Design review: a minibinder for a DUF2591 domain-containing protein

A loop phenylalanine is the most distinctive residue of this site, an aromatic ring among strands, helices and small polar side chains. It belongs to the target, a DUF2591 domain-containing protein from Pseudomonadota. All structures and outcomes here are computed, so they are forecasts of binding and not measurements.

Target sequence: MTRMIEVKVAELSGRALDWAVDAVVSGRPLEVRHHKSGNGEWAFFHEDIPYQQGPAPYSTDWAKGGPLIQKYRISVTGPGHSLGFWSAHMLGSEVMSSCQGLNALQAACRRLVYERLGDTVSVPAELVGGGV

Starting binder, 90 residues: MNLSPETIAILAEIAKYGGVLKFVIDLGIDLGKAKKEIIAALKKAIKELRKAIKKASPKQKKYLKKIYKKFKKELTKYFKKLGLDINEVF

The predicted pose of the binder on its target:
């Protein structure tokens, strides 16, 4: 039903990134389905139970994303170079790499997704290209 | 593993810049002025890692050598893709 596409973690943002984070933290990815109203809207489901608001805004709301930094022991640093990206890494991981973002939450969320889902993620196509 | 804060910071610095290189490769971003900044930071951090390995206990030394080899493998791949000389940092 829901069309999935492969996206590099480096390109994940907005609702697609938040969806991927939710899949990691809940262990049960939300299914995206088109709304029966026929107005082109889509809705989130888990085991046929609808989620009116979808995944939490982990990557844009500190109240939602901030606790993940501590829970998953994500290290975050500001830019130390003229490219200006924030960086996140996890030294206790088998993966000795970092992820970048426009800000601390984006970098941290991408790093968590990278840790648990790898360098590329299958995400609902409807969530890609909708911006933040 | 009971690594010193100084050693942990060295590893973090290498991981940070390794990730930046991968990121610019993935997105096709030009390094520009950051090229020299990143190479200098990696050269310094890798030198400090060699020193930390030399001072380390036998158990810590085995662990740090494993990480060093992994960093070298990953960074070599990224340097090749970017047209950079890995010998500038190793």
């Amino acid at each position: 039903m829901t069309r999935m596409i492969e996206v590099k973690v480096a390109e994940l943002s907005g609702r697609a990134l938040d969806w991927a984070v939710d899949a990691v933290v809940s262990g049960r990815p939300l299914e995206v389905r088109h709304h029966k109203s026929g107005n082109g809207e889509w809705a989130f489901f888990h085991e046929d139970i609808p989620y009116q608001q979808g995944p939490a805004p982990y990557s844009t709301d500190w109240a939602k994303g901030g606790p993940l930094i501590q829970k998953y022991r994500i290290s975050v640093t500001g830019p130390g170079h003229s490219l200006g990206f924030w960086s996140a890494h996890m030294l206790g991981s088998e993966v000795m790499s970092s992820c970048q973002g426009l800000n601390a939450l984006q970098a941290a969320c991408r790093r968590l997704v990278y840790e648990r889902l790898g360098d590329t993620v299958s995400v609902p196509a409807e969530l890609v290209g909708g911006g933040v | 593993m009971n690594l010193s804060p100084e050693t942990i910071a060295i590893l973090a610095e290498i991981a940070k810049y390794g990730g930046v290189l991968k990121f610019v490769i993935d997105l096709g971003i030009d390094l520009g002025k950051a090229k020299k900044e990143i190479i200098a930071a990696l050269k310094k951090a890798i030198k400090e890692l060699r020193k930390a390995i030399k001072k380390a206990s036998p158990k810590q030394k085995k662990y740090l050598k494993k990480i060093y080899k992994k960093f070298k493998k990953e960074l070599t791949k990224y340097f090749k893709k970017l047209g950079l000389d890995i010998n500038e940092v190793f």

That phenylalanine is target F85. In the starting model, the binder's first helix runs from target H89 and S98 past F85 to A10 and K8. The second helix meets target S82 and L83, and the third reaches E94 and M96. Each round makes one or more swaps in the binder and is compared with the current lead, initially the starting design.

Round 1. F23V is predicted to be strongly unfavorable against the target. Binder F23, in the first helix, rests on target A10, F85 and Q100, and with valine there the model finds no reliable placement for the binder. A short, branched side chain probably cannot cover the surface that the broad ring spans.

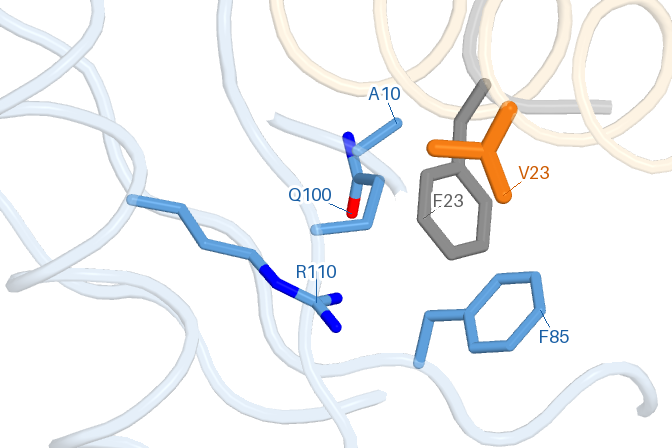
F23V near target A10, F85, Q100 and R110, with the old side chain in gray, the new one in orange and target residues in blue. These views use one predicted model apiece and draw its polar contacts as dashes; a bond that most other predictions lack is treated as absent in the text.

Round 2. The variant with A34M and K70G gets a computed verdict of highly detrimental. In the second helix, binder A34 sits against target L83 and hydrogen-bonds through its backbone to S82, whereas methionine only leans on S82. In the third helix, glycine gives up the lysine's contacts with target E94 and M96. A backbone bond from binder A15 to target S98 is registered as a gain, but binder K16, Y17 and I29 lose their links to target G78, G80 and F85, respectively. Crowding at 34 or a weakened helix at 70 could each be responsible.

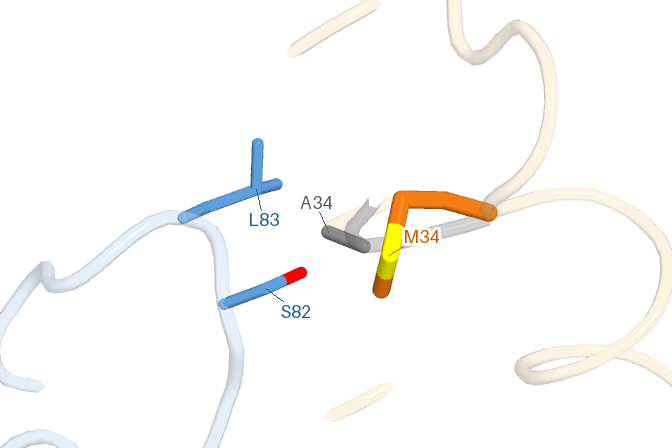
A34M beside target S82 and L83.

Round 3. E37S with K70E gives a much worse predicted binder. Binder E37, in the second helix, hydrogen-bonds to the backbone and side chain of target S82, and the variant has no dependable docked structure. Serine may be too short to reach S82, while glutamate at 70 would put a negative charge near target E94. The two effects cannot be separated.

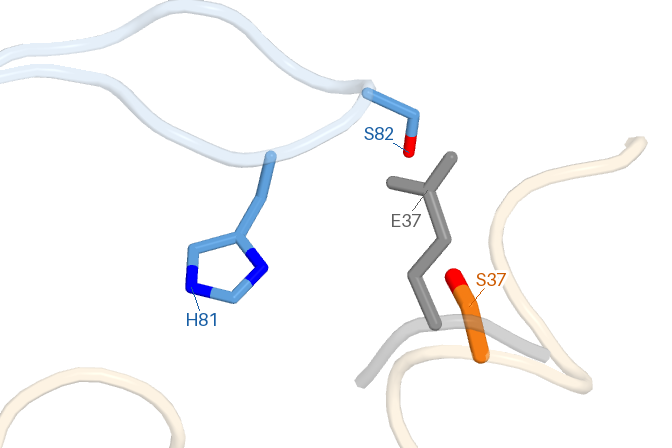
E37S beside target H81 and S82.

Round 4. The bottom line on Y17S is far poorer predicted binding. Binder Y17, in the first helix, lies against target H81 and hydrogen-bonds to the backbone of G80. With serine, the model cannot settle on a complex. Serine keeps a hydroxyl but has neither the ring nor the reach, which suggests that this target loop needs more than a polar group.

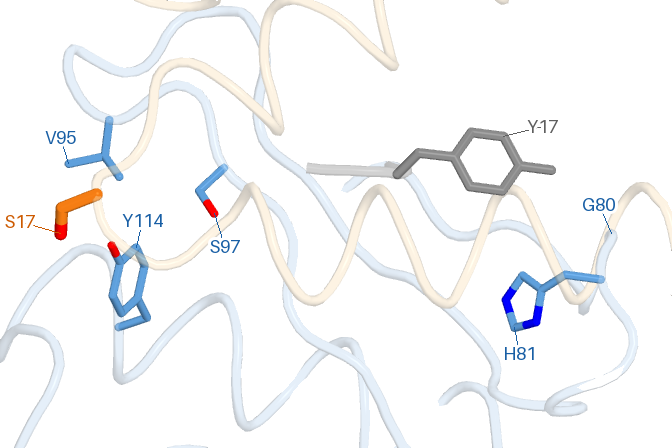
Y17S, with the variant laid onto the earlier design's pose, near target G80, H81, V95, S97 and Y114.

Round 5. A15M is favorable in the prediction. Binder A15, in the first helix, contributes only a backbone hydrogen bond to target S98. Methionine keeps that bond and extends onto target H89 and L91. Its flexible, nonpolar side chain appears to cover a surface that alanine leaves unused. This variant becomes the current lead.

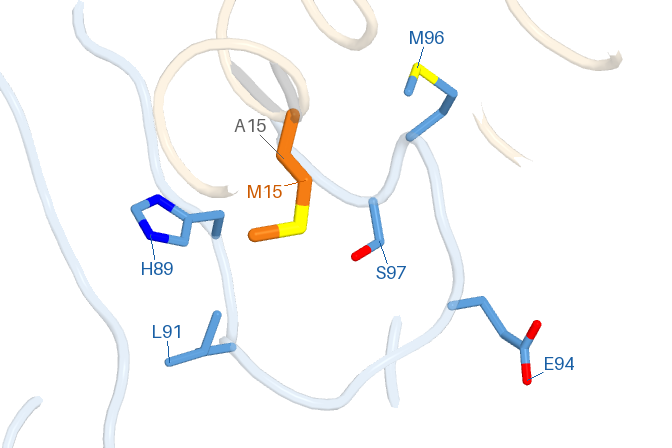
A15M among target H89, L91, E94, M96 and S97.

Round 6. Pairing M15Q with L31Y is computed to be detrimental. Glutamine keeps the backbone bond to target S98 and adds a hydrogen bond to the backbone of V95, but it leaves H89 and L91. In a binder loop, L31 only grazes target L83, while tyrosine settles against it. Binder V20 also picks up target H81. The likeliest reading is that these gains do not repay the nonpolar contact lost at 15, although the tyrosine could share the cost.

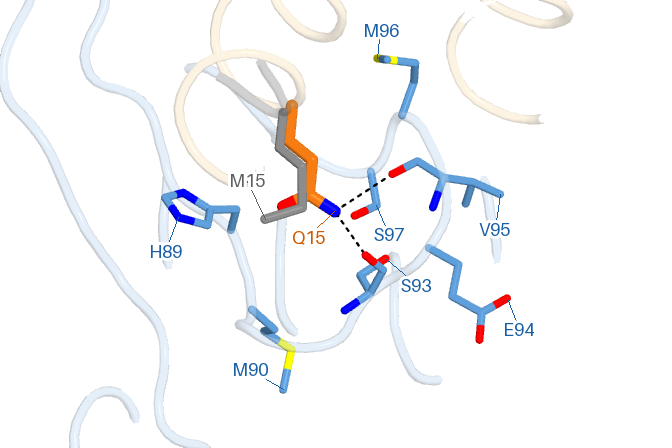
M15Q among target H89, E94, V95, M96 and S97.

Round 7. F23H with I67W brings essentially no change in predicted binding. Histidine meets target A10, F85 and Q100 just as phenylalanine does. In the third helix, tryptophan reaches target M96, where isoleucine has no lasting contact. Binder L11, V20 and K22 gain target L91, H81 and Y114, in that order, while binder A12, K16 and I29 come off H89, S87 and F85. Another flat aromatic ring seems acceptable at 23, unless the tryptophan is masking a loss. The current lead stays, and neither swap is kept.

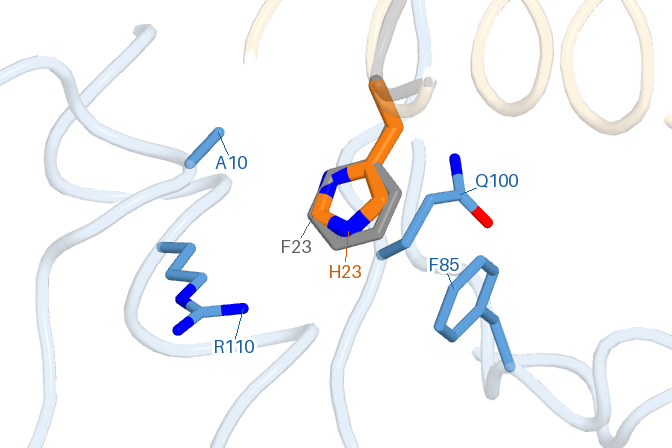
F23H near target A10, F85, Q100 and R110.

Round 8. For F23L with K70M, the upshot is much poorer predicted binding. No convincing arrangement of the two proteins emerges. Binder K70 only brushes target E94 in the current lead, so suspicion falls mainly on the loss of the F23 ring from target A10, F85 and Q100. Leucine is nonpolar but not flat, and it may fit that surface poorly. The pairing leaves this unproven.

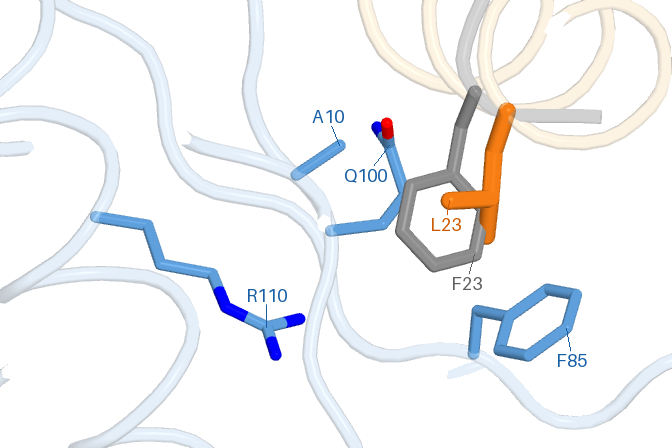
F23L near target A10, F85, Q100 and R110.

Round 9. G19D is modelled as very unfavorable. Binder G19, in the first helix, makes only glancing contact with target S98 and Q100, yet aspartate there leaves the binder without a trustworthy position. Glycine probably lets the helix lie close to the target, with little room for a side chain, and burying a charge would add to the cost.

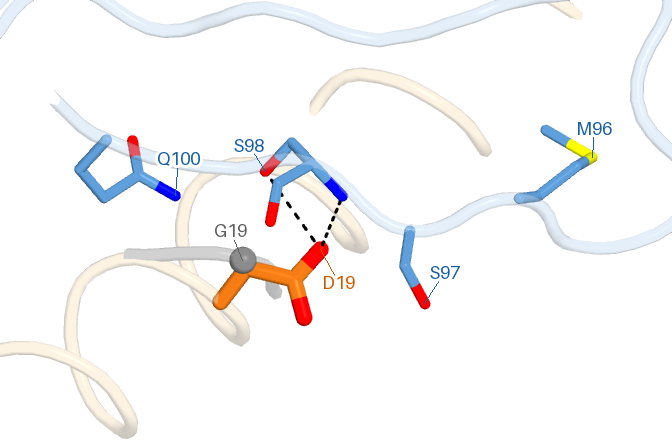
G19D facing target M96, S97, S98 and Q100.

Round 10. The verdict on F23L with F71I is severely detrimental to predicted binding. This time leucine is placed on target A10, F85 and Q100, but isoleucine in the third helix loses the contact that F71 makes with target M96. Along the first helix, binder I8 leaves target L91, A12 leaves H89, and K16 loses its backbone bond to S98. Touching the same residues may not amount to fitting them as well, though neither swap is isolated here.

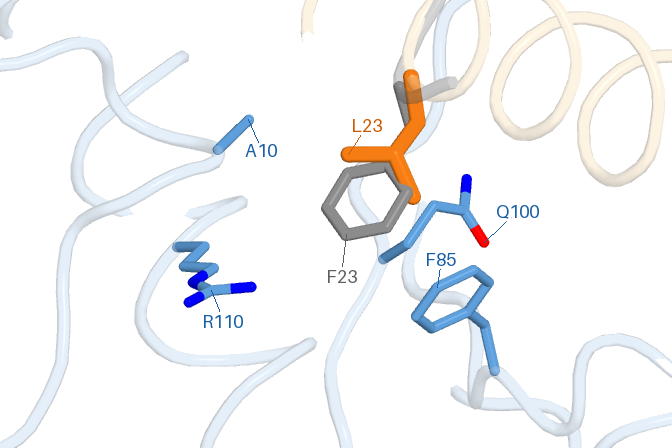
F23L beside target A10, F85, Q100 and R110.

Round 11. D26P makes a worse binder in the model. Binder D26, late in the first helix, lies against target K8 but also near the like charge of D119. Proline removes that repulsion along with any stable contact at this position. Binder K22 gains a hydrogen bond to the backbone of target M96, and I67 reaches V95. However, binder A12 leaves target H89, M15 leaves L91, and K16 drops its backbone bond to S98. Proline cannot donate a helical hydrogen bond, so distortion of the helix may explain these distant losses.

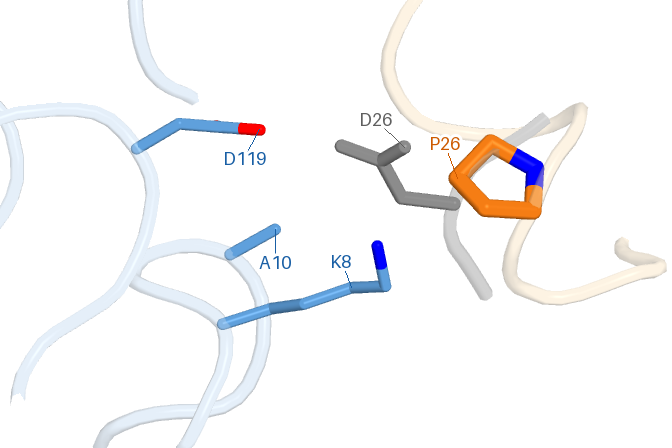
D26P near target K8, A10 and D119.

Round 12. The net result of M1P with L27V is improved predicted binding. Binder position 1 stays clear of the target with either residue. At the end of the first helix, L27 touches target A10 and E11, and valine keeps only A10. Binder V20 gains target H81, while E37 no longer presses against S82 but keeps its hydrogen bonds. A smaller residue at 27 may let the helix seat better, but the contacts do not clearly explain the gain or assign it to one swap. Both join M15 in the current lead.

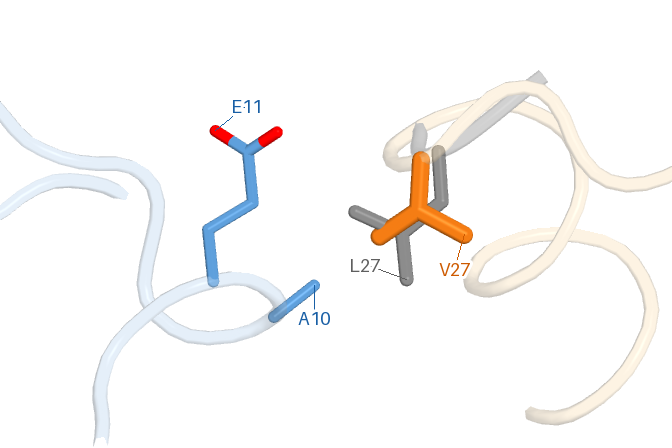
L27V beside target A10 and E11.

Round 13. V27H with A34L is expected to be sharply unfavorable. Binder V27 rests on target A10 and binder A34 on target L83, and with both enlarged the model offers no credible complex. Crowding is plausible at either place. Methionine at 34 also comes with a large loss in round 2, but there too it has a partner swap.

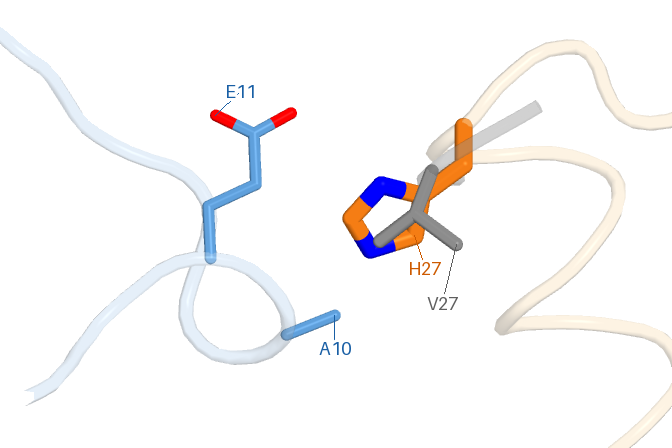
V27H beside target A10 and E11.

Round 14. The F23A variant is judged highly detrimental in the calculation. A methyl group replaces the ring that covers target A10, F85 and Q100, and the binding mode becomes uncertain. As with valine, this single swap points to the ring as an anchor, one that the gains elsewhere do not make dispensable.

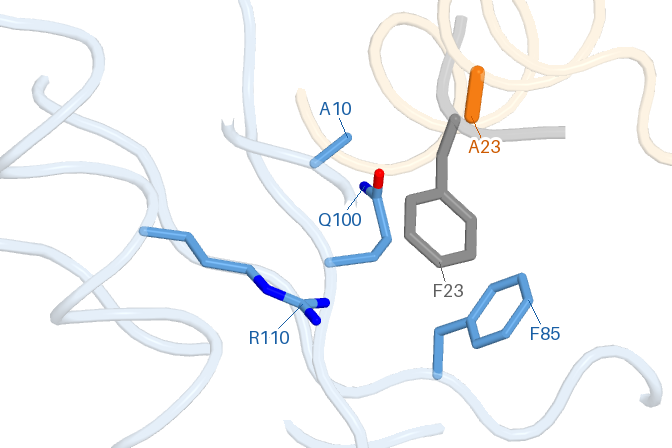
F23A near target A10, F85, Q100 and R110.

Round 15. L31V with E37Q yields a far worse predicted binder. Valine skims target L83 just as leucine does, glutamine keeps the hydrogen bonds to target S82, and binder K70 even gains one to the backbone of target E94. The contacts do not explain the drop. The lost charge at 37 or altered packing within the binder at 31 are possibilities.

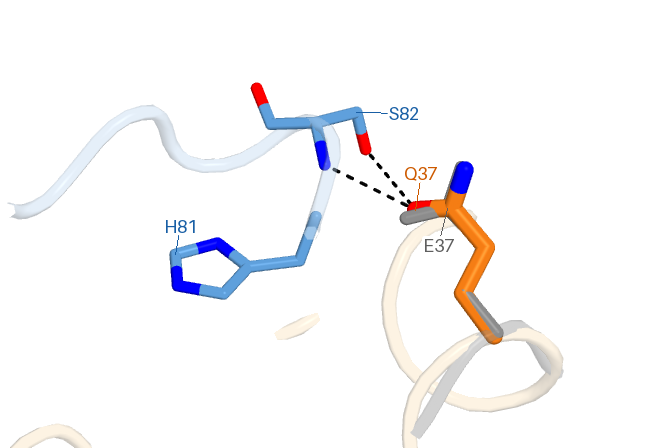
E37Q beside target H81 and S82.

Round 16. The bottom line on G19V is much poorer computed binding. Binder G19 sits just off target S97, S98 and Q100, and with valine the model fails to dock the binder with any certainty. Since a nonpolar side chain fares badly here as a charged one does, lack of space is the simplest explanation.

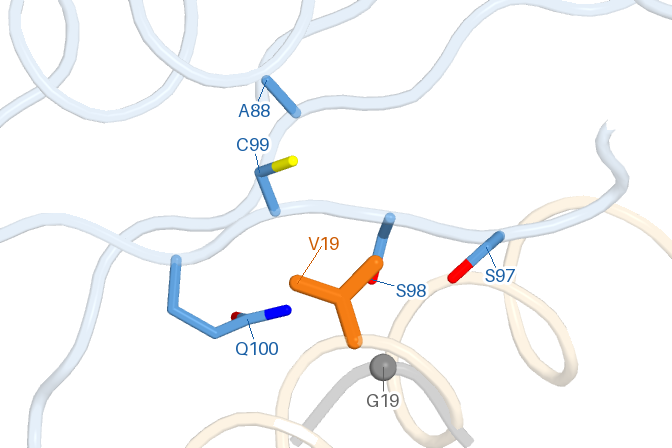
G19V, with the variant laid onto the earlier design's pose, near target A88, S97, S98, C99 and Q100.

The best design overall comes from round 12 and carries M1P, A15M and L27V. It is predicted to bind far better than the starting design, and its modelled interface is a confident one.

Final sequence: PNLSPETIAILAEIMKYGGVLKFVIDVGIDLGKAKKEIIAALKKAIKELRKAIKKASPKQKKYLKKIYKKFKKELTKYFKKLGLDINEVF

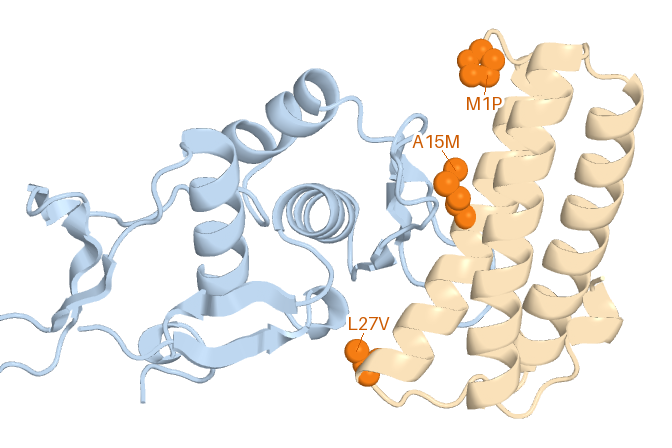
The final complex, with the target in pale blue, the binder in pale orange and the side chains that differ from the start as orange spheres.

The predictions favor a binder whose first helix lies close to this target and carries most of the interface. They call for an aromatic ring at 23 over target A10, F85 and Q100, with phenylalanine best supported and histidine a possible substitute. They also favor tyrosine at 17 against target G80 and H81, glycine at 19 where the helix passes S98, and a long nonpolar residue at 15. In the final model, that methionine covers target H89, L91, M96 and S97. Beside it, binder K16 hydrogen-bonds to target G78 and S98, and further along, K22 forms a salt bridge with target D119.

Support for the other positions is weaker because it comes from paired swaps. It leans toward compact nonpolar residues at 27 and 34, facing target A10 and L83, and glutamate at 37 for target S82. In the third helix it suggests keeping lysine at 70 for target E94 and phenylalanine at 71 for M96. The predictions argue against added bulk at 19, small or aliphatic residues at 23, a short side chain at 17 and proline at 26, and more tentatively against a polar residue at 15.